Nanobody design against a PTS sugar transporter subunit IIB

The site on this target, subunit IIB of a PTS sugar transporter from Actinomycetota, posed a problem of mixed chemistry. Greasy side chains lay among small polar and charged ones on a surface of helices and loops, so a binder had to cover the former without stranding the latter away from water. Everything said here about structures and binding came from computed predictions, not measurements.

Target sequence: MKIIAVCGMGIGTSVLLKMNAEKVLETLGVSAEVQAADISKAKVDGPSADIILTTPELVYQLEKMPGKIVAIDHVFDLVEIREKLSAALS

Starting nanobody: DVQLVESGGGLVQAGGSLGLSCAASGTIFSGNFVGWYRQAPGKQREMVATSLSDDTIYYADSAKGRFTISRDNAKNTVYLQMNSLKPEDTAVYYCNYIEVFGDYTGREYWGQGTQVTVSS

Folding the sequences together gives this model.
């Protein structure tokens, strides 16, 4: 399973989102490769991803991707990330 | 090994101010994630302010406009200036450090915490 984490605030925020997603996936017992990306790389690699984990302002630019688009409102909220990733994985 | 030492906690009246500091040894804060978290009794630990590897700064909504994170690279120290304090800011405040290596993270470190108590 491949997940791309992408945020419009910059690569530091994408790395943060990747890290928080990895923490959540560990608590769920799910094995996945999570990749941090900027929007340009997310558009190139997005067709190969099962999930695109992003923020609301980027959803429009990624909505055509074949994987599931998961928008996170608060990148530091592990409860939100857990709930939304669990739903996408079920 | 990495060590994080918080200081500056204490008792303060509502509306007051308090400055926290966190000094690091065994590492360098520049280019990594550094920040402040807090935990009130019976609640989960929550982010208060974080400075990311690219110097992007995030604040919790409850902290915006009242708290300021800053760094002193010469002292390898991160600060949290807390103004207009409220009783709901009462918590143990923890310094947090996360190693960043380009597009991935390494180990996460926590300080021992410093108590902040805001009386009404």
């Amino acid at each position: 399973m491949k997940i791309i984490a992408v945020c419009g605030m910059g690569i530091g925020t994408s790395v943060l989102l990747k890290m928080n997603a990895e923490k959540v996936l560990e608590t769920l017992g799910v094995s996945a490769e999570v990749q941090a990306a900027d929007i340009s790389k997310a558009k190139v690699d997005g067709p190969s991803a099962d999930i695109i984990l992003t923020t609301p302002e980027l959803v429009y630019q990624l909505e055509k991707m074949p994987g599931k688009i998961v928008a996170i409102d608060h990148v530091f909220d592990l409860v939100e990330i857990r709930e939304k990733l669990s739903a996408a994985l079920s | 090994d990495v060590q994080l030492v918080e200081s500056g906690g204490g008792l303060v009246q509502a509306g007051g101010s308090l400055g926290l500091s966190c000094a690091a040894s065994g590492t360098i804060f520049s280019g990594n994630f550094v920040g402040w978290y807090r935990q009130a009794p019976g609640k989960q630990r929550e982010m208060v302010a974080t400075s990311l590897s690219d110097d992007t700064i995030y604040y919790a909504d409850s902290a915006k406009g009242r708290f300021t994170i800053s760094r002193d690279n010469a002292k390898n120290t991160v600060y949290l200036q807390m103004n207009s304090l409220k009783p709901e800011d009462t918590a143990v405040y923890y310094c947090n450090y996360i190693e960043v290596f380009g597009d991935y993270t390494g180990r996460e470190y926590w300080g021992q915490g410093t108590q902040v108590t805001v009386s009404s």

Both chains were numbered sequentially, without an antibody numbering scheme. In the starting model, binder F33 in CDR1 lay against target V15 and L16, while framework M47 and CDR2 residue T50 met target F76. Also in CDR2, L52 covered target G12, T13 and L16, D54 hydrogen-bonded to the target G12 backbone, and Y58 hydrogen-bonded to target T13 while resting on V75 and F76. In CDR3, I98 and T105 met target M19, and the D103 backbone hydrogen-bonded to target K18. Each candidate was made by mutating the current lead, initially this design, and was compared with it.

The first candidate, Y to W at position 58, was predicted to underperform the current lead by a wide margin. Tryptophan removed the hydroxyl available to target T13 and added bulk near target V75 and F76. Either might have mattered in this arrangement, but the model could not place the binder reliably.

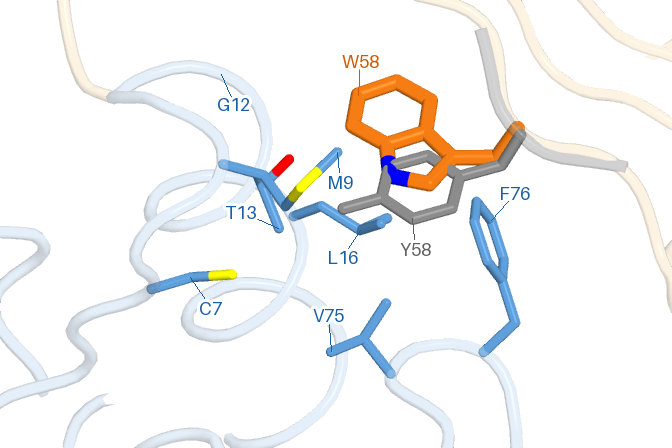
Y to W at position 58, overlaid on the earlier pose near target T13, V75 and F76, with the old side chain gray, the new one orange and target residues blue. The close-ups each come from a single predicted structure, whose polar contacts are dashed; some don't hold up in repeat predictions, and the text doesn't count them.

Swapping Y to W at position 104 made for a stronger predicted binder. The CDR3 tyrosine had only grazed target V15 and K18, whereas tryptophan spread over I11, S14, V15, A36, A37 and D38. Its broader ring probably suited this patch of mostly small or nonpolar residues. The pose also shifted: binder F33 left target V15 and gained G12, T13 and F76, while binder L52 lost target G12 and T13. This candidate became the current lead.

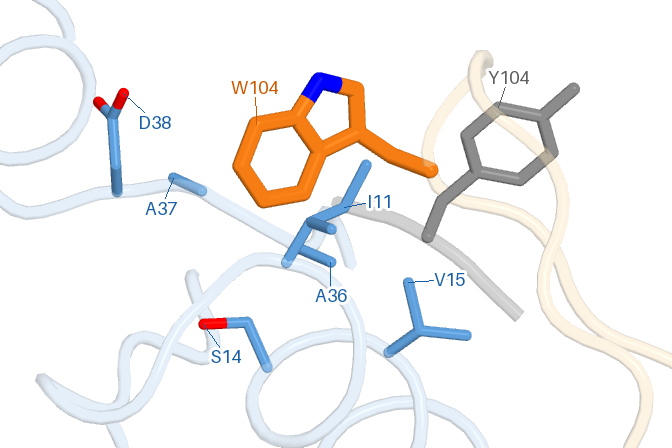
Y to W at position 104, overlaid on the new pose with target I11, S14, V15 and A36 to D38.

Changing V to P at position 100 hurt predicted binding badly. The valine had rested on target G12 and V15, and with proline no dependable pose emerged. Proline restricts the backbone and lacks an amide hydrogen, so it may have distorted CDR3.

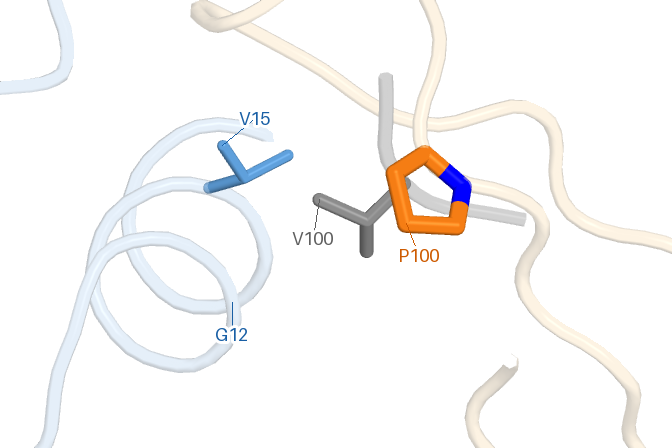
V to P at position 100, overlaid on the earlier pose with target G12 and V15.

Predicted binding after Y to D at position 58 was weaker. The tyrosine had been lying against target F76. The binder now adopted a different pose, in which aspartate formed a salt bridge with target K18 and touched M19 but sat near the like charge of E22. The ion pair apparently did not repay the lost aromatic contact and the likely repulsion.

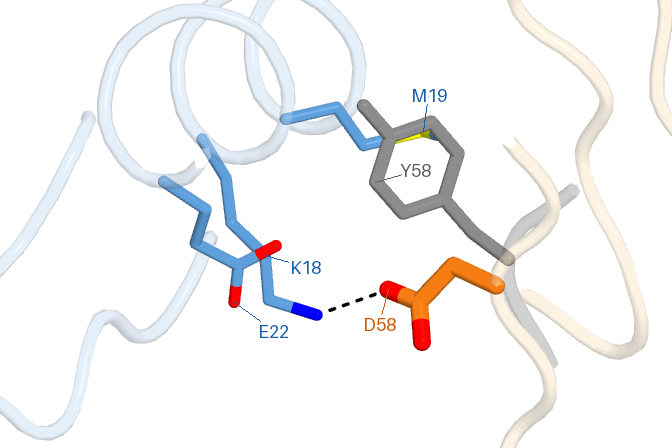
Y to D at position 58, overlaid on the new pose with target K18, M19 and E22.

With F to Y at position 33, modelled binding worsened sharply. Phenylalanine had contacted target G12, T13, L16 and F76, but tyrosine kept only L16 and F76, in a different pose. The added hydroxyl probably found neither room nor a polar partner in the original seat.

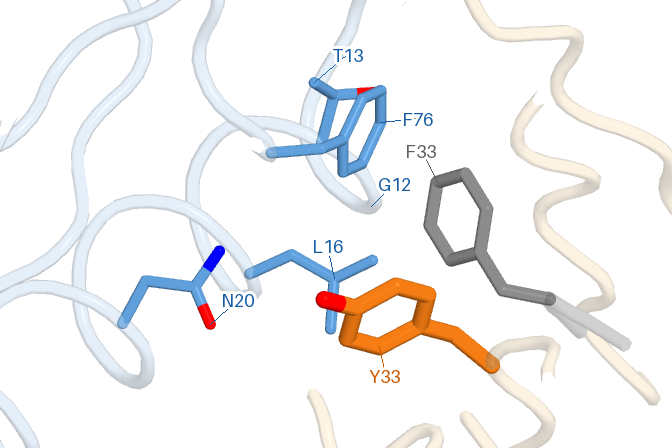
F to Y at position 33, with target G12, T13, L16, N20 and F76.

The variant with F to D at position 101 was predicted to bind worse. The CDR3 phenylalanine had merely brushed target I11, and aspartate made no lasting contact. Binder W104 also lost target S14. These small differences did not clearly explain the result, though a new charge near a greasy patch may have been unwelcome.

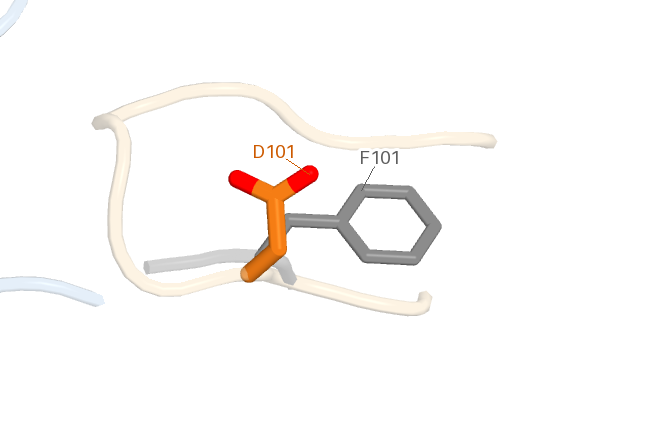
F to D at position 101, with no target residue close enough to be drawn.

Assessed again, now with W104 present, Y to W at position 58 outperformed the current lead in the prediction. Tyrosine in the shifted pose had been resting only on target F76, without its original hydrogen bond. Tryptophan kept F76 and reached target M9 and T13 as well. The mutation that had fared so badly before probably helped now because the pose had changed around it. It was carried forward alongside W104.

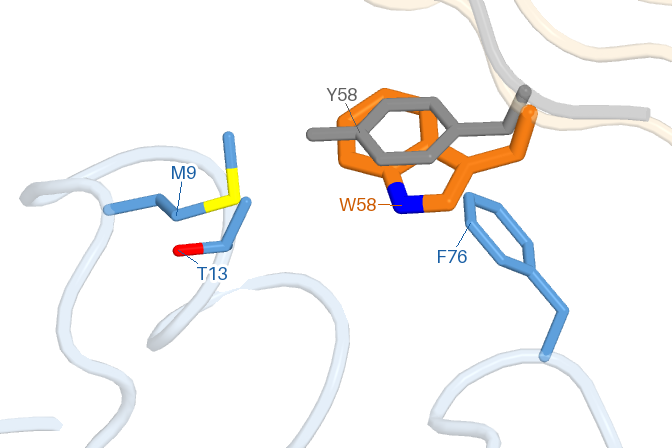
Y to W at position 58, with target M9, T13 and F76.

Swapping in L to Y at position 52, W to N at position 58, W to Y at position 104 and G to A at position 106 together left a far weaker predicted binder. No trustworthy pose was found. Binder L52 had by then held no stable contact and G106 had only skimmed target V15 and M19, so removing both well-seated tryptophans was the likeliest cause, although no single mutation could be blamed.

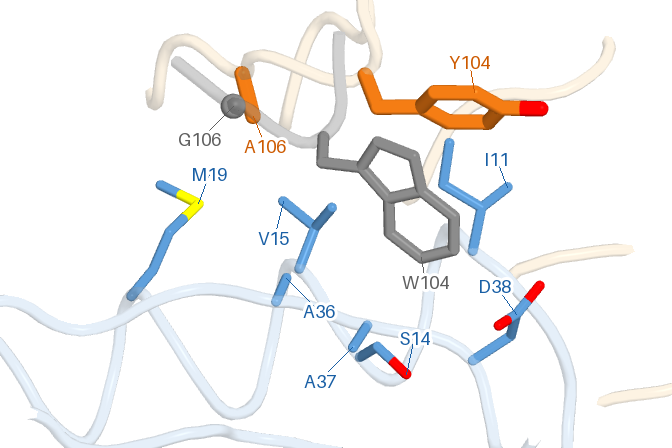
W to Y at position 104 and G to A at position 106, overlaid on the earlier pose with target I11, S14, V15, M19 and A36 to D38.

Changing R to K at position 107 neither helped nor hurt predicted binding. Both of these long, positive side chains made only glancing contact with target M19, which suggested that this CDR3 position lay at the rim. The current lead was kept.

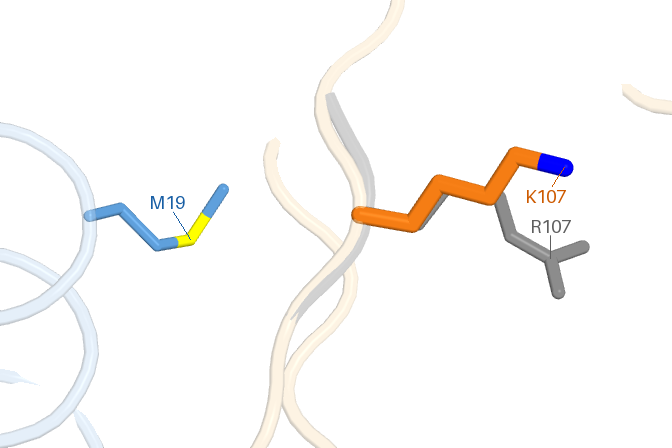
R to K at position 107, with target M19.

Computed binding after G to W at position 106 was much weaker. Tryptophan pressed against target V15 and M19, which glycine had hardly reached, while binder W104 lost target S14. More contact was therefore not enough. The large ring may have crowded the interface, or CDR3 may have needed the backbone freedom of glycine.

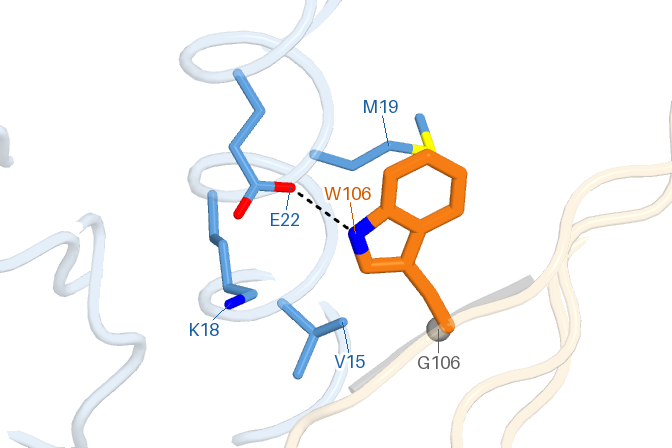
G to W at position 106, with target V15, K18, M19 and E22.

With F to Q at position 33, predicted binding fell steeply. Glutamine kept target L16 but gave up G12, T13 and F76. The disturbance spread to CDR2, where binder T50 lost target F76 and binder W58 traded target M9 and T13 for H74. Taken with the tyrosine result, this suggested that the position needed a fully nonpolar ring, which also helped seat its neighbors.

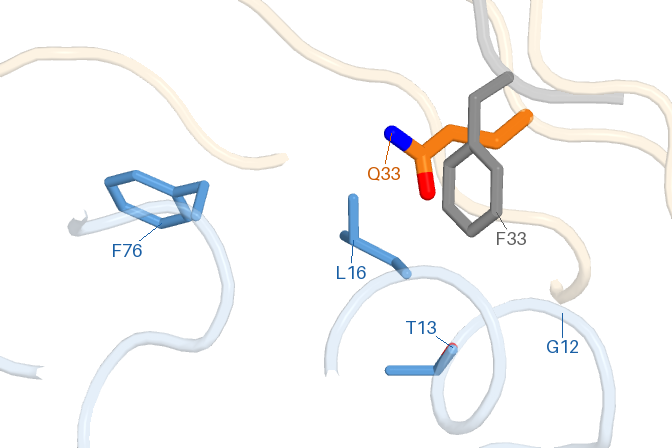
F to Q at position 33, with target G12, T13, L16 and F76.

The variant with T to V at position 56 bound no differently in the model. These similarly shaped side chains each just reached target M9 from CDR2, so the threonine hydroxyl seemed to contribute little. The mutation was not kept.

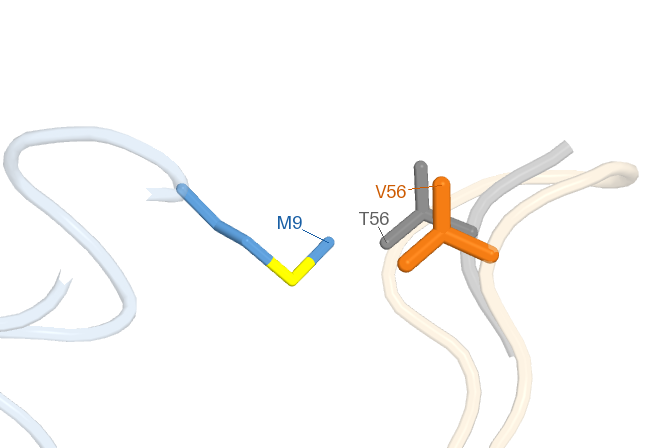
T to V at position 56, with target M9.

The candidate with W to Q at position 58 was predicted to fall far short of the current lead. Glutamine still touched target F76 but lost M9 and T13. A narrow, polar side chain presumably could not cover the surface that the flat indole had spanned.

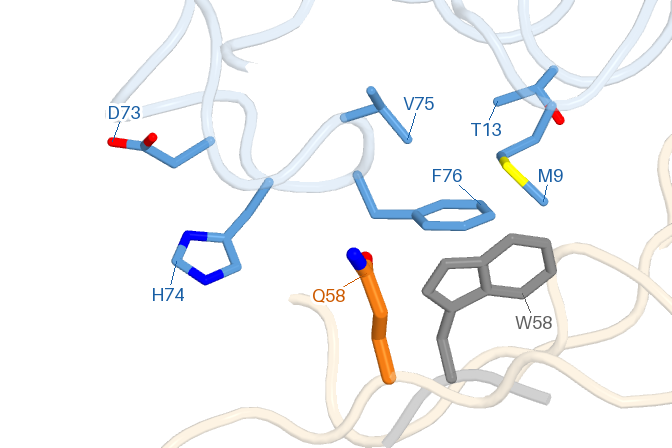
W to Q at position 58, with target M9, T13 and D73 to F76.

Swapping F to L at position 101 left an about equally good predicted binder, and the current lead stayed. The faint contact with target I11 disappeared, binder V100 lost target V15, and binder W104 lost target S14 and V15. Because the S14 contact went here without penalty, its loss was a poor explanation for the aspartate result. Nonpolar character at position 101 seemed the likelier requirement.

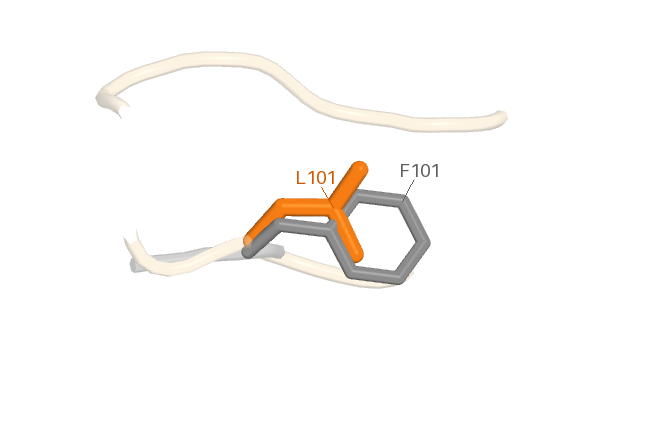
F to L at position 101, with no target residue near enough to be drawn.

Changing G to V at position 102 had no clear effect on predicted binding. Both residues only skirted target I11. This CDR3 glycine evidently could accept a branched side chain, but valine gained nothing and was not retained.

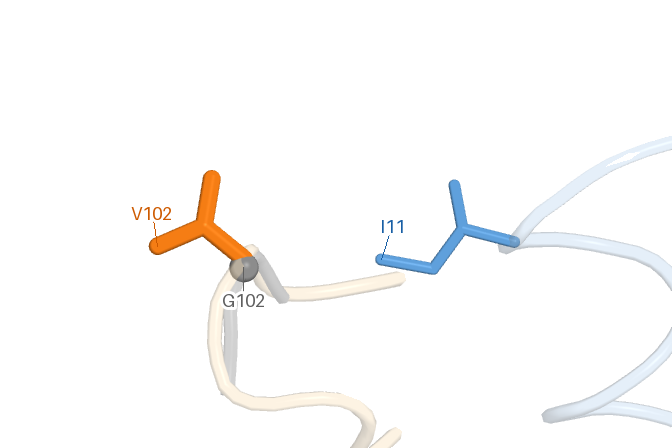
G to V at position 102, with target I11.

Modelled binding after W to R at position 58 was far weaker. Like glutamine, arginine retained target F76 and lost M9 and T13. Length alone apparently could not replace a broad aromatic face, and a charge was probably a poor match for this largely nonpolar spot.

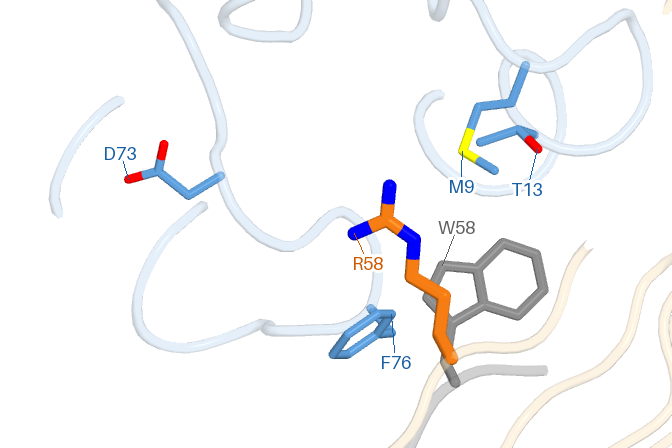
W to R at position 58, with target M9, T13, D73 and F76.

With R to L at position 107, predicted binding held. Leucine, like arginine and lysine, made only slight contact with target M19, so positive charge seemed unnecessary here. The current lead kept its arginine.

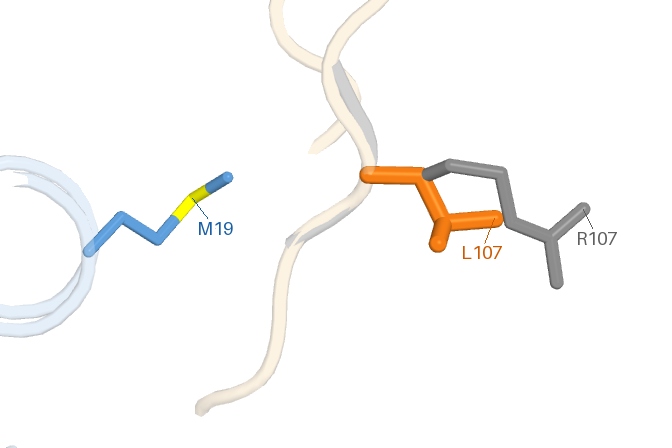
R to L at position 107, with target M19.

The variant combining G to D at position 31, T to S at position 50, T to E at position 56 and V to L at position 100 was predicted to bind better. Binder position 31 in CDR1 still made no stable contact, S50 still met target F76, E56 still grazed target M9, and L100 covered target G12 and V15 as valine had. Binder W104 actually lost target S14 and V15. The contacts did not explain the gain, and no mutation could be credited alone. All four were carried forward.

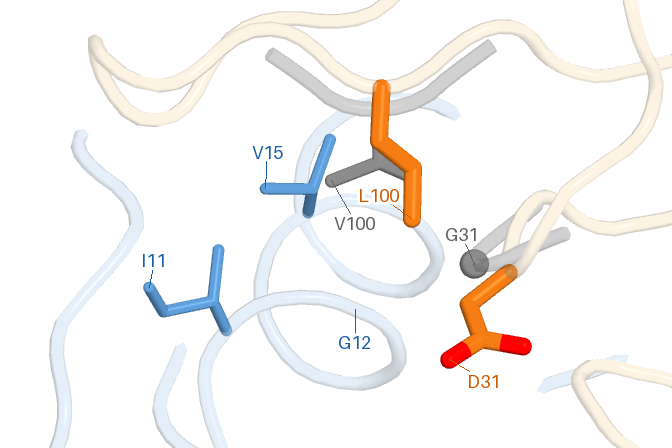
V to L at position 100 and G to D at position 31, with target I11, G12 and V15.

The candidate with T to I at position 105 greatly underperformed the current lead in the prediction. Threonine had only lightly touched target V15, yet with isoleucine the model settled on no reliable pose. That contact did not account for so large a loss, and the hydroxyl or smaller size may instead have supported the shape of CDR3.

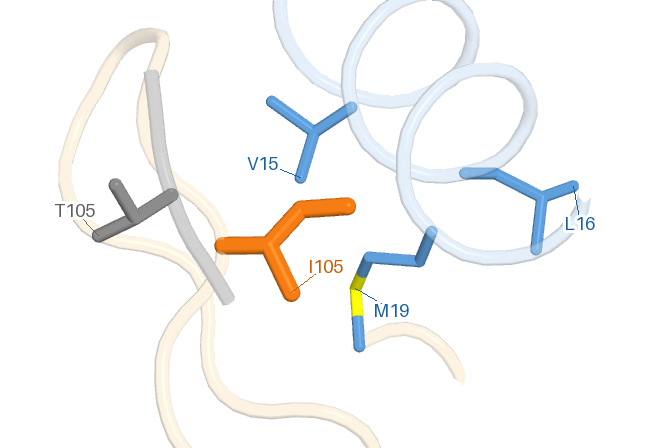
T to I at position 105, overlaid on the earlier pose with target V15, L16 and M19.

The best design overall carried D31, S50, E56, W58, L100 and W104. It was predicted to bind far better than the starting nanobody, with a confidently modelled interface.

Final sequence: DVQLVESGGGLVQAGGSLGLSCAASGTIFSDNFVGWYRQAPGKQREMVASSLSDDEIWYADSAKGRFTISRDNAKNTVYLQMNSLKPEDTAVYYCNYIELFGDWTGREYWGQGTQVTVSS

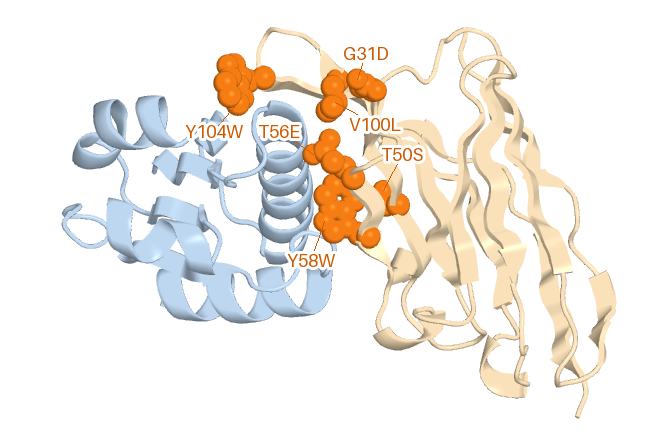
The whole final complex, with the target pale blue, the binder pale orange and side chains that differ from the start as orange spheres.

The predictions favored an interface carried by aromatic binder residues. These were phenylalanine at position 33 against target G12, T13, L16 and F76, tryptophan at 104 over target I11 and A36 to D38, and tryptophan at 58 against target T13 and F76, the last only once W104 was present. Binder M47 and a small hydroxyl-bearing residue at 50 also met target F76, and valine or leucine at 100 covered target G12 and V15. Binder I98 lay against target M19 and binder E108 formed a salt bridge with target K23, though neither was tested by mutation.

Binder positions 56, 102 and 107 tolerated the changes tried, and 101 accepted leucine. The predictions argued against added polarity at 33, polar or charged replacements for the ring at 58, proline at 100, aspartate at 101, and isoleucine at 105 or tryptophan at 106. Overall, they favored broad rings seated on the target's nonpolar patches, with T105 and G106 of the binder left as they were.